# Reading an antibody interface on a response regulator domain

The surface this antibody covers runs from an acidic loop, along a helix with exposed phenylalanine and methionine side chains, to a strand carrying a tryptophan and the edge of another helix. It belongs to a response regulatory domain-containing protein from Bacteroidota.

The target sequence is: MNMSSELKLENFNWSNKKILIAEDEDSNFRFLEMVLMRTSVKIFWAHDGIEAIKLAKLHNPDLILMDIKMPNMDGLEATREIKKFLPDVHIIAQTAFATENDEKLSFEAGCSDYLSKPIRAKKIIEVVSKYFE

The starting antibody, as heavy and light variable domains, is: VH: QVQLQESGPGLVKPSETLSLTCTVSGYSISNGNNWNWIRQPFGKGLEWMGYIILEGLTNFNPSLKNRVTISRDTSKNQFSLKLSSVTAADTAVYYCARPKKRGKMEYWGQGTTVTVSS VL: DIQMTQSPSSLSASVGDRVTITCRASQDIYNYLNWYQQKPGKAPKLLIYYTSKLQSGVPSRFSGSGSGTDYTFTISSLQPEDIATYFCQQYYNGPNTFGGGTKLEIK

Backbone model:
């Protein structure tokens, strides 16, 4: 009811899946949460790269939405560290979009895909569904 | 520095609509964040009422869902609360608030008392 | 939505006492829990975030612990200025839900 009319999305049931969202801005996190909650997916929130590593170890998520620019440890460094102990996890980079090889660097660090900011609700579901089935 | 200030009528008659405005200074609400209304009946606990985010999307406490509207006016750097069909049970101190980071609700207005009375 | 049950509702203790307040969530909140202090006539002030992390400028006598559905807030040695109402708040899912509060008084 509280979502705008622009959010006409397919219903997915991801109640058996876990997503870790690494995002330091509360409004960005709450937006992603509101979109993804419709799927019943279990959501965990990391506020920086160090927390992302810690929570990935603790919760063993099926997919990670990783903001590349975060305090303390950037998302590419966190991605490299997480891939050492979760080599099969799908990590989707959230980028402010820069043409200077940001996409290339994300894939080199171990990301599976990316979302360009500003992120649209339909695009989140599209990209995540590729990796969840 | 970020400051929030509630304004609106302190007295509302039963069955009418309570309407409050939060004026934000030191931060543009068009830059993001989530903008919350929280109330506290006298001598009781805090009740989160809802928030609005940059995209205009809202999330409301289910216990209030049929009565609450939150909106914003970015040109005035304000966001507002409307609560319809009020009763004496809606008498409370009303706060506007936003988090700083990491889910920490650090910026609060001073609070404004609204009394529902005939 | 997630219900937060806080106990006790009021508490009286002497300066120097160890004070413990608990919050129980109706479901796992994965440590996404904050503790606030509210003095009369003032807005709440954040003390502890993410279960156990101390907010900047908060005295070390305040601490938090817990996991799953059960969370604890502790004042190791009560001071006169700690007279206040204390609230927990979960922020794991959906609406931010607060506990009912604990009024703390000094004997």

Residues are numbered sequentially along each chain, not by an antibody scheme. Antibody residues are marked heavy or light, and each variant is compared with the current lead, the best design up to that point. All structures and effects on binding here come from computation, not experiment.

## The CDR3 loops and light CDR1

What happens when heavy K101R exchanges one positive side chain for another? Predicted binding is greatly reduced. Heavy Lys101, in CDR3, only grazes the target's Asp24 and Asp26, and with arginine the complex cannot be modelled with confidence. Arginine keeps the charge but ends in a broader, flat group that may not fit here, though such faint contacts do little to explain so large a loss.

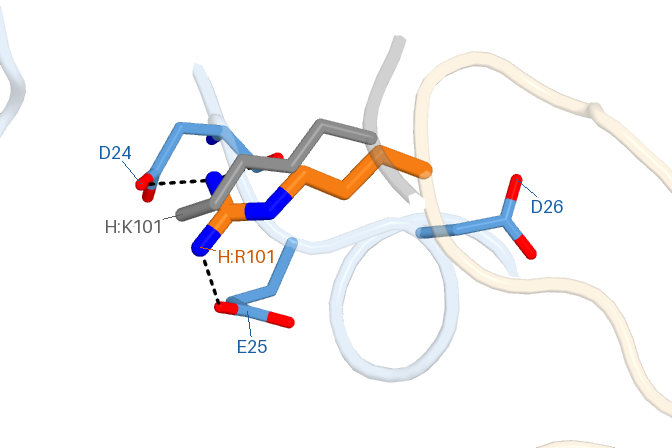
Heavy K101R beside target Asp24, Glu25 and Asp26, with the old side chain in gray, the new one in orange and target residues in blue. Here and below, any dashes link polar atoms that lie close in one sampled model; a bond that most other predictions lack is treated as absent in the text.

How does light G94N fare in CDR3? It ranks lower. Light Gly94 lies just within reach of Arg30, Glu33 and Met37 on the target helix, and the asparagine variant has no reliable placement. Glycine needs little room and allows unusual backbone angles, either of which could matter in this loop.

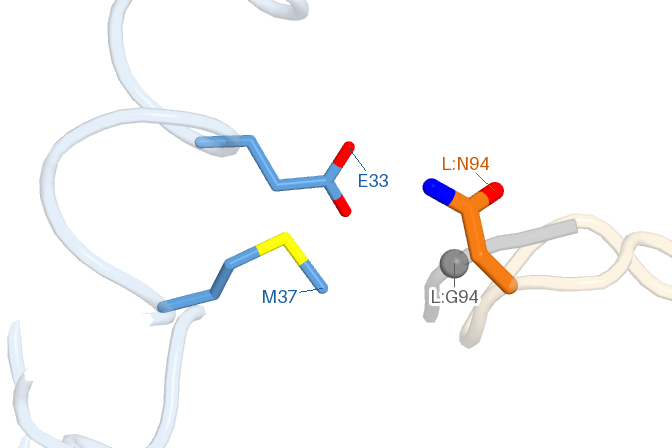
Light G94N near target Glu33 and Met37.

What does the smaller side chain of light Y91S do? The variant ranks far lower. Light Tyr91, also in CDR3, rests against the target's Trp45 while its backbone hydrogen bonds to Arg30. With serine, the binding arrangement becomes uncertain. Serine offers the same backbone atoms and a hydroxyl, so the missing ring is the likely cause.

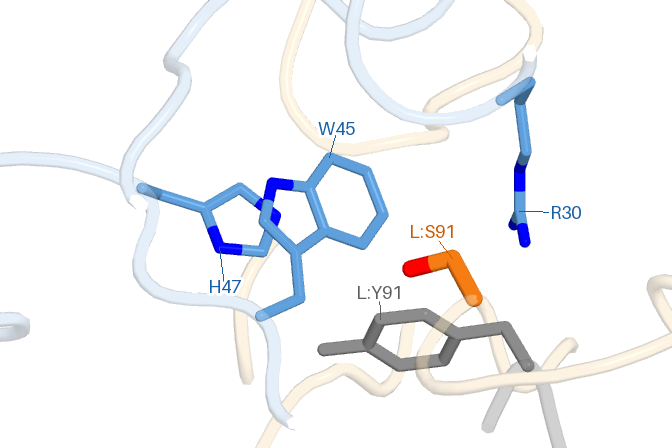
Light Y91S with target Arg30, Trp45 and His47.

And light Y32E, which puts an acid in CDR1? Predicted binding drops sharply. Light Tyr32 lies against the target's Trp45 and hydrogen bonds to its backbone, whereas the glutamate variant yields no trustworthy complex. Glutamate has no ring and normally cannot donate a hydrogen bond, and its charge may be unwelcome near the target's Glu51. The starting design remains the current lead.

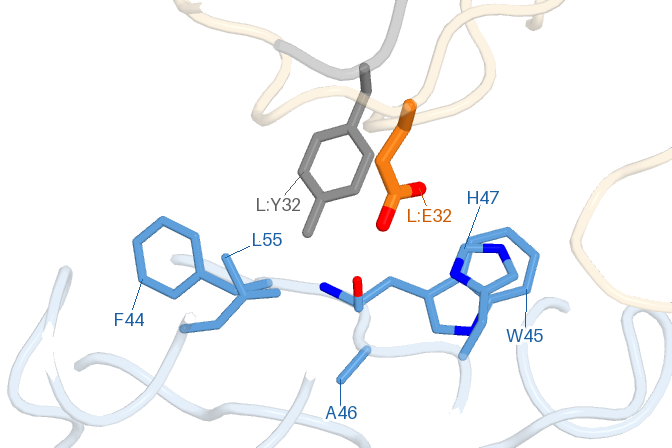
Light Y32E with target Phe44, Trp45, Ala46, His47 and Leu55.

## Heavy CDR2 and CDR1

Does heavy T58V, which trades a hydroxyl for a methyl in CDR2, make a difference? Predicted binding is essentially unchanged, and the replacement is not kept. Heavy Thr58 brushes the target's Met34, and valine brushes both Met34 and Met1, while heavy Tyr51 loses its contact with Met34. The two side chains are similar in shape, and this peripheral position seems indifferent to the polarity that separates them.

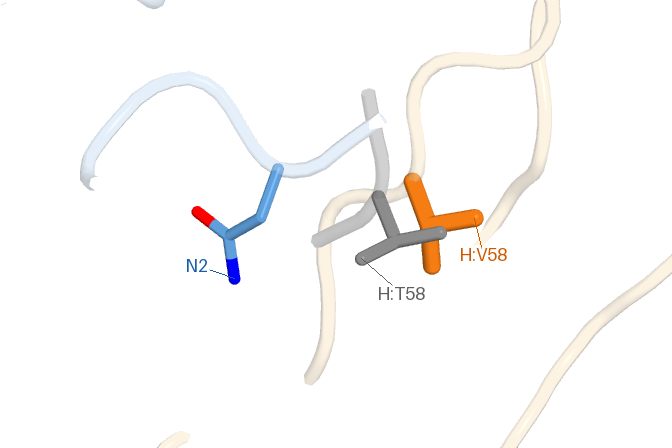
Heavy T58V near target Asn2.

What comes of adding a side chain in CDR1 with heavy G32N? Predicted binding is improved, and this variant becomes the current lead. Heavy Gly32 only skims the target's Ser27, and asparagine extends that light touch to Glu25 and Asn28. The firmer gains lie elsewhere: heavy Ile53 meets the target's Arg30, heavy Leu54 meets Phe31 and light Asn93 meets Met37. A small polar side chain suits these polar neighbours, but the benefit may come mostly from how the loops settle against the helix.

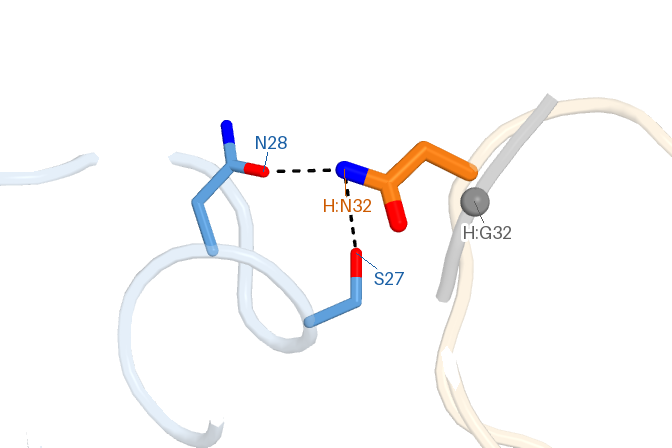
Heavy G32N beside target Ser27 and Asn28.

## Light CDR3 and heavy CDR2

How does the design respond to light Y92Q? Predicted binding is reduced by a wide margin. Light Tyr92 leans on the target's Phe44, and glutamine gives up that contact for a hydrogen bond to the backbone of Ile43. Heavy Lys101 gains a salt bridge to the target's Glu25, but light Tyr32 shifts from Phe44 toward His47, heavy Ile53 leaves Ser27, and heavy Arg102 loses a backbone hydrogen bond to His47. The new polar contacts apparently cannot make up for these losses, particularly the aromatic cover over Phe44.

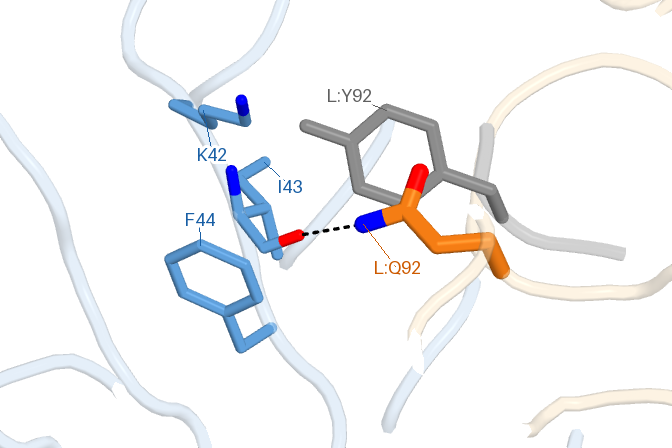
Light Y92Q with target Lys42, Ile43 and Phe44.

What about light P95Y, further along the same loop? It ranks higher and is carried forward alongside heavy G32N. Light Pro95 has no lasting contact with the target, and tyrosine only just reaches Met37. Some contacts even disappear, including light Asn93 with the target's Met37, heavy Ile53 with Ser27 and heavy Arg102's backbone bond to His47. The contacts therefore do not explain the gain. Removing proline's backbone constraint may let the loop sit more comfortably.

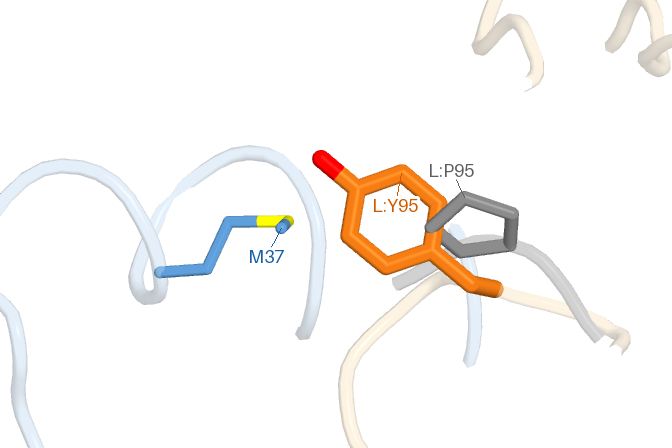
Light P95Y near target Met37.

Does an aromatic ring in CDR2, from heavy L54Y, change the ranking? The variant ranks about level with the current lead and is set aside. In this lead, heavy Leu54 no longer touches the target consistently. Tyrosine makes glancing contact with the target's Phe31, while heavy Ile53 loses touch with Met34. The larger ring seems to be tolerated without adding useful packing.

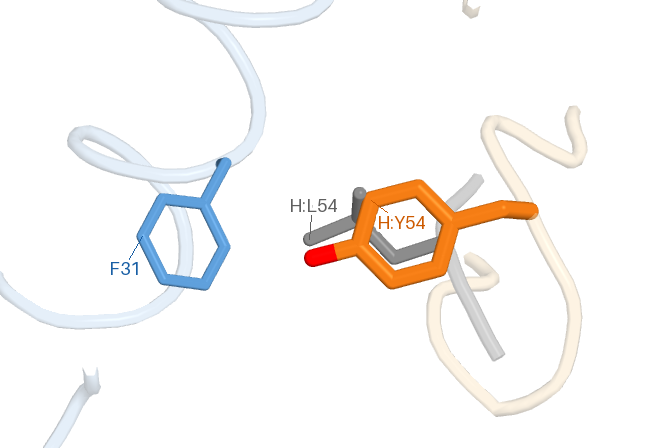
Heavy L54Y beside target Phe31.

What if light Y91F removes only a hydroxyl? Predicted binding is reduced. Both rings lie against the target's Trp45, and the phenylalanine variant also shows the backbone hydrogen bond to Arg30 seen in the starting design, so no lost contact accounts for the result. Taken with the serine variant, it suggests that the ring and its hydroxyl both contribute, although the hydroxyl's role is unclear.

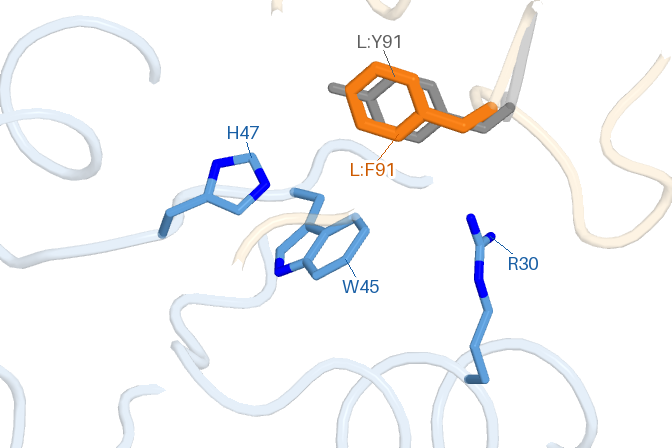
Light Y91F with target Arg30, Trp45 and His47.

What is the effect of lengthening an amide side chain with light N93Q? Predicted binding holds steady, and asparagine stays. Either residue hydrogen bonds to the target's Glu33 through its own backbone, and in the variant heavy Ile53 regains contact with Ser27. A bond made by the backbone need not depend on side-chain length, which probably explains the tie.

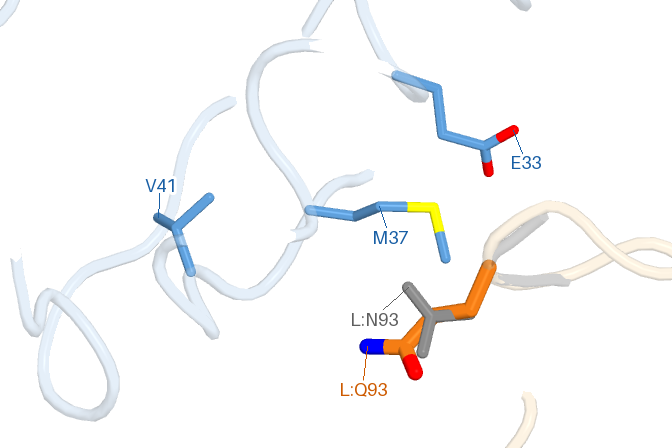
Light N93Q with target Glu33, Met37 and Val41.

## Light position 32

How does the small, neutral side chain of light Y32S compare? It ranks below the current lead. Here light Tyr32 contacts the target's Phe44 and Trp45 and hydrogen bonds to the Trp45 backbone, while serine keeps no regular contact at all. Light Tyr92 picks up a hydrogen bond to the target's Ile43 backbone, without rescuing the variant. Serine's hydroxyl presumably sits too close to its own backbone to reach as far as tyrosine's does.

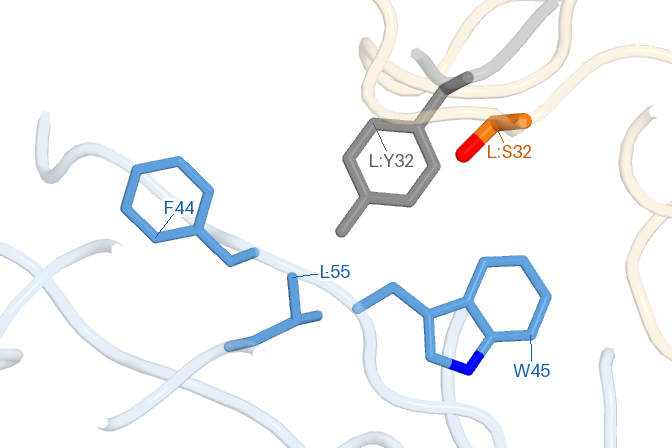
Light Y32S with target Phe44, Trp45 and Leu55.

And a long, positive one, in light Y32K? Predicted binding is reduced, and tyrosine is retained. Lysine keeps the hydrogen bond to the target's Trp45 backbone, lies along Trp45 and His47, and forms a salt bridge with Glu51, but it misses Phe44. Meanwhile heavy Arg102 and light Lys53 lose their own salt bridges to Glu51, and light Gly94 loses its backbone bond to Glu33. Gains elsewhere, including a bond between the backbones of heavy Lys100 and target Asp26, do not compensate. The lysine appears to displace Glu51's existing partners. With acidic, neutral and basic replacements all ranking lower, the tyrosine ring itself looks important.

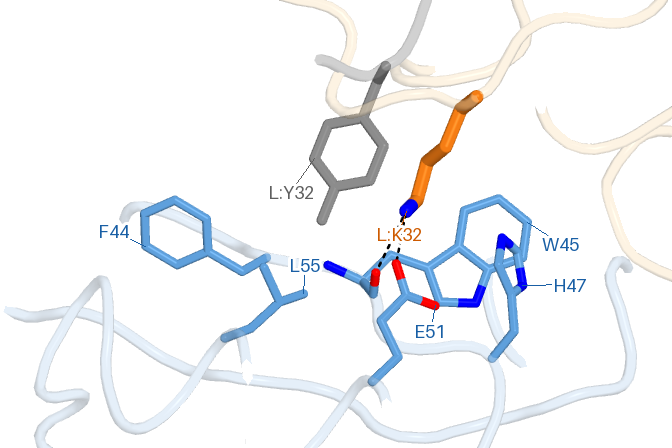
Light Y32K with target Phe44, Trp45, His47, Glu51 and Leu55.

## Heavy position 99 and light position 94

What does a positive charge from heavy P99R do in CDR3? Predicted binding is about the same, so the current lead stands. Heavy Pro99 sits against the target's Asp26, and arginine keeps that contact while adding a salt bridge. Heavy Ile53 gains contact with the target's Ser27 and heavy Lys101 with Glu25, but light Tyr32 trades Phe44 for His47 and light Gly94 loses its bond to Glu33. These shifts, or the cost of stripping water from charged groups, may cancel the salt bridge's benefit.

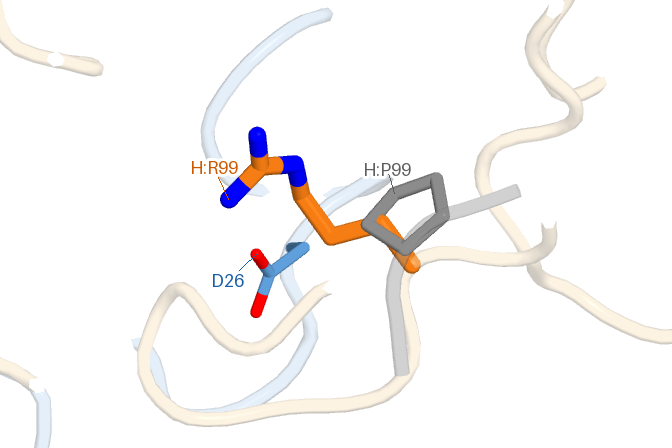
Heavy P99R beside target Asp26.

How does heavy P99V, a small branched side chain at the same spot, perform? Predicted binding is improved, making this the current lead. Like proline, valine nestles against the target's Asp26. Neighbouring heavy Lys100 now forms a backbone-to-backbone hydrogen bond with Asp26, and heavy Ile53 reaches Ser27, although light Tyr32 loses Phe44 and light Lys53 loses its salt bridge to Glu51. Arginine also removes the proline without a gain, so the advantage may lie in freeing the backbone while keeping the side chain compact.

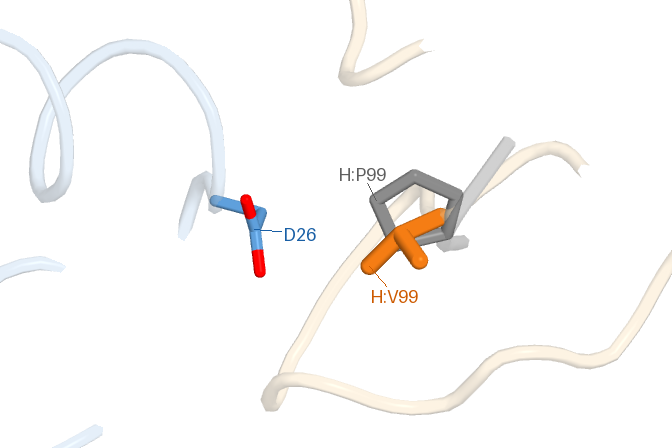
Heavy P99V beside target Asp26.

What follows when light G94D puts an acid in CDR3? The variant ranks far lower and is dropped. Light Gly94 hydrogen bonds through its backbone to the target's Glu33, whereas aspartate holds no stable contact. Heavy Lys100 gains a salt bridge to the target's Glu25 and light Tyr32 reaches His47, but heavy Ile53 loses Met34. Repulsion from Glu33 may contribute. Since neutral asparagine also ranked lower, a need for glycine's size or flexibility is the explanation that fits both.

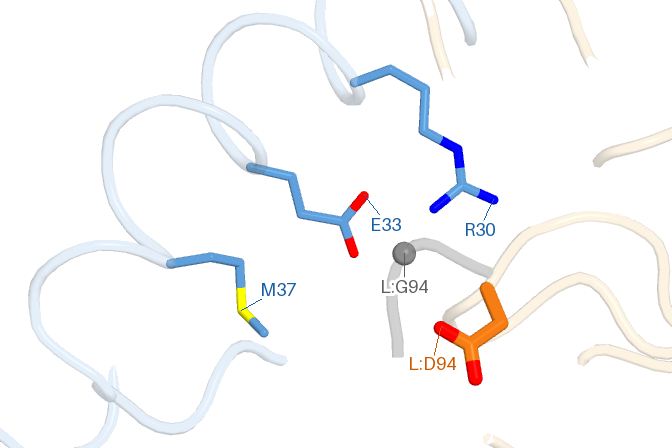
Light G94D with target Arg30, Glu33 and Met37.

## The whole interface

The best design carries heavy G32N, heavy P99V and light P95Y. It ranks far above the starting antibody, and its interface is predicted with confidence.

Its sequence is: VH: QVQLQESGPGLVKPSETLSLTCTVSGYSISNNNNWNWIRQPFGKGLEWMGYIILEGLTNFNPSLKNRVTISRDTSKNQFSLKLSSVTAADTAVYYCARVKKRGKMEYWGQGTTVTVSS VL: DIQMTQSPSSLSASVGDRVTITCRASQDIYNYLNWYQQKPGKAPKLLIYYTSKLQSGVPSRFSGSGSGTDYTFTISSLQPEDIATYFCQQYYNGYNTFGGGTKLEIK

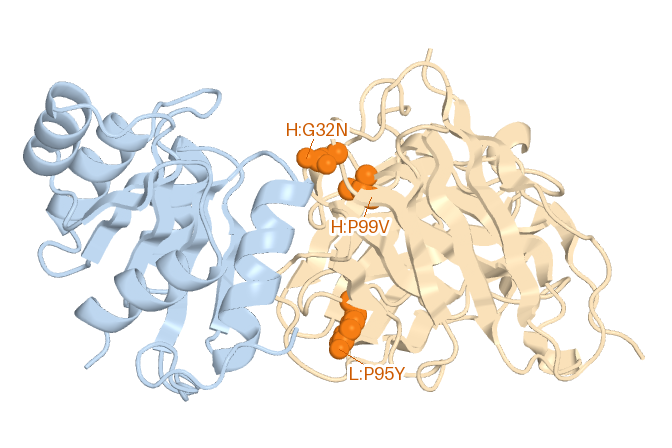
The final complex, with the target in pale blue, the antibody in pale orange and the side chains that differ from the start as orange spheres.

Along the target strand, the predictions favor tyrosines: light Tyr32 and Tyr91 against Trp45, and light Tyr92 near Phe44. Light Tyr30, never varied, also covers Phe44 and His59 and hydrogen bonds to Lys42. On the helix, heavy Tyr51, Ile53 and Leu57, likewise unvaried, supply a largely nonpolar surface for Phe31 and Met34, while glycine is preferred at light 94, where the backbone meets Glu33.

Around the target's acidic residues, the modelled interface pairs heavy Lys101 with Asp24, heavy Asn33 with Glu25 and heavy Arg102 with Glu51. Asp26 is held by heavy Asn34 and the backbones of heavy Lys100 and Gly103, with a compact valine favored at heavy 99. Asparagine at heavy 32 and tyrosine at light 95 are also preferred, probably for indirect reasons, while heavy 54, heavy 58 and light 93 tolerate the replacements tried.

The predictions argue against replacing light Tyr32, Tyr91 or Tyr92, adding a side chain at light 94, or putting arginine at heavy 101. They also give little reason to trade aromatic packing for an extra hydrogen bond or salt bridge on this surface.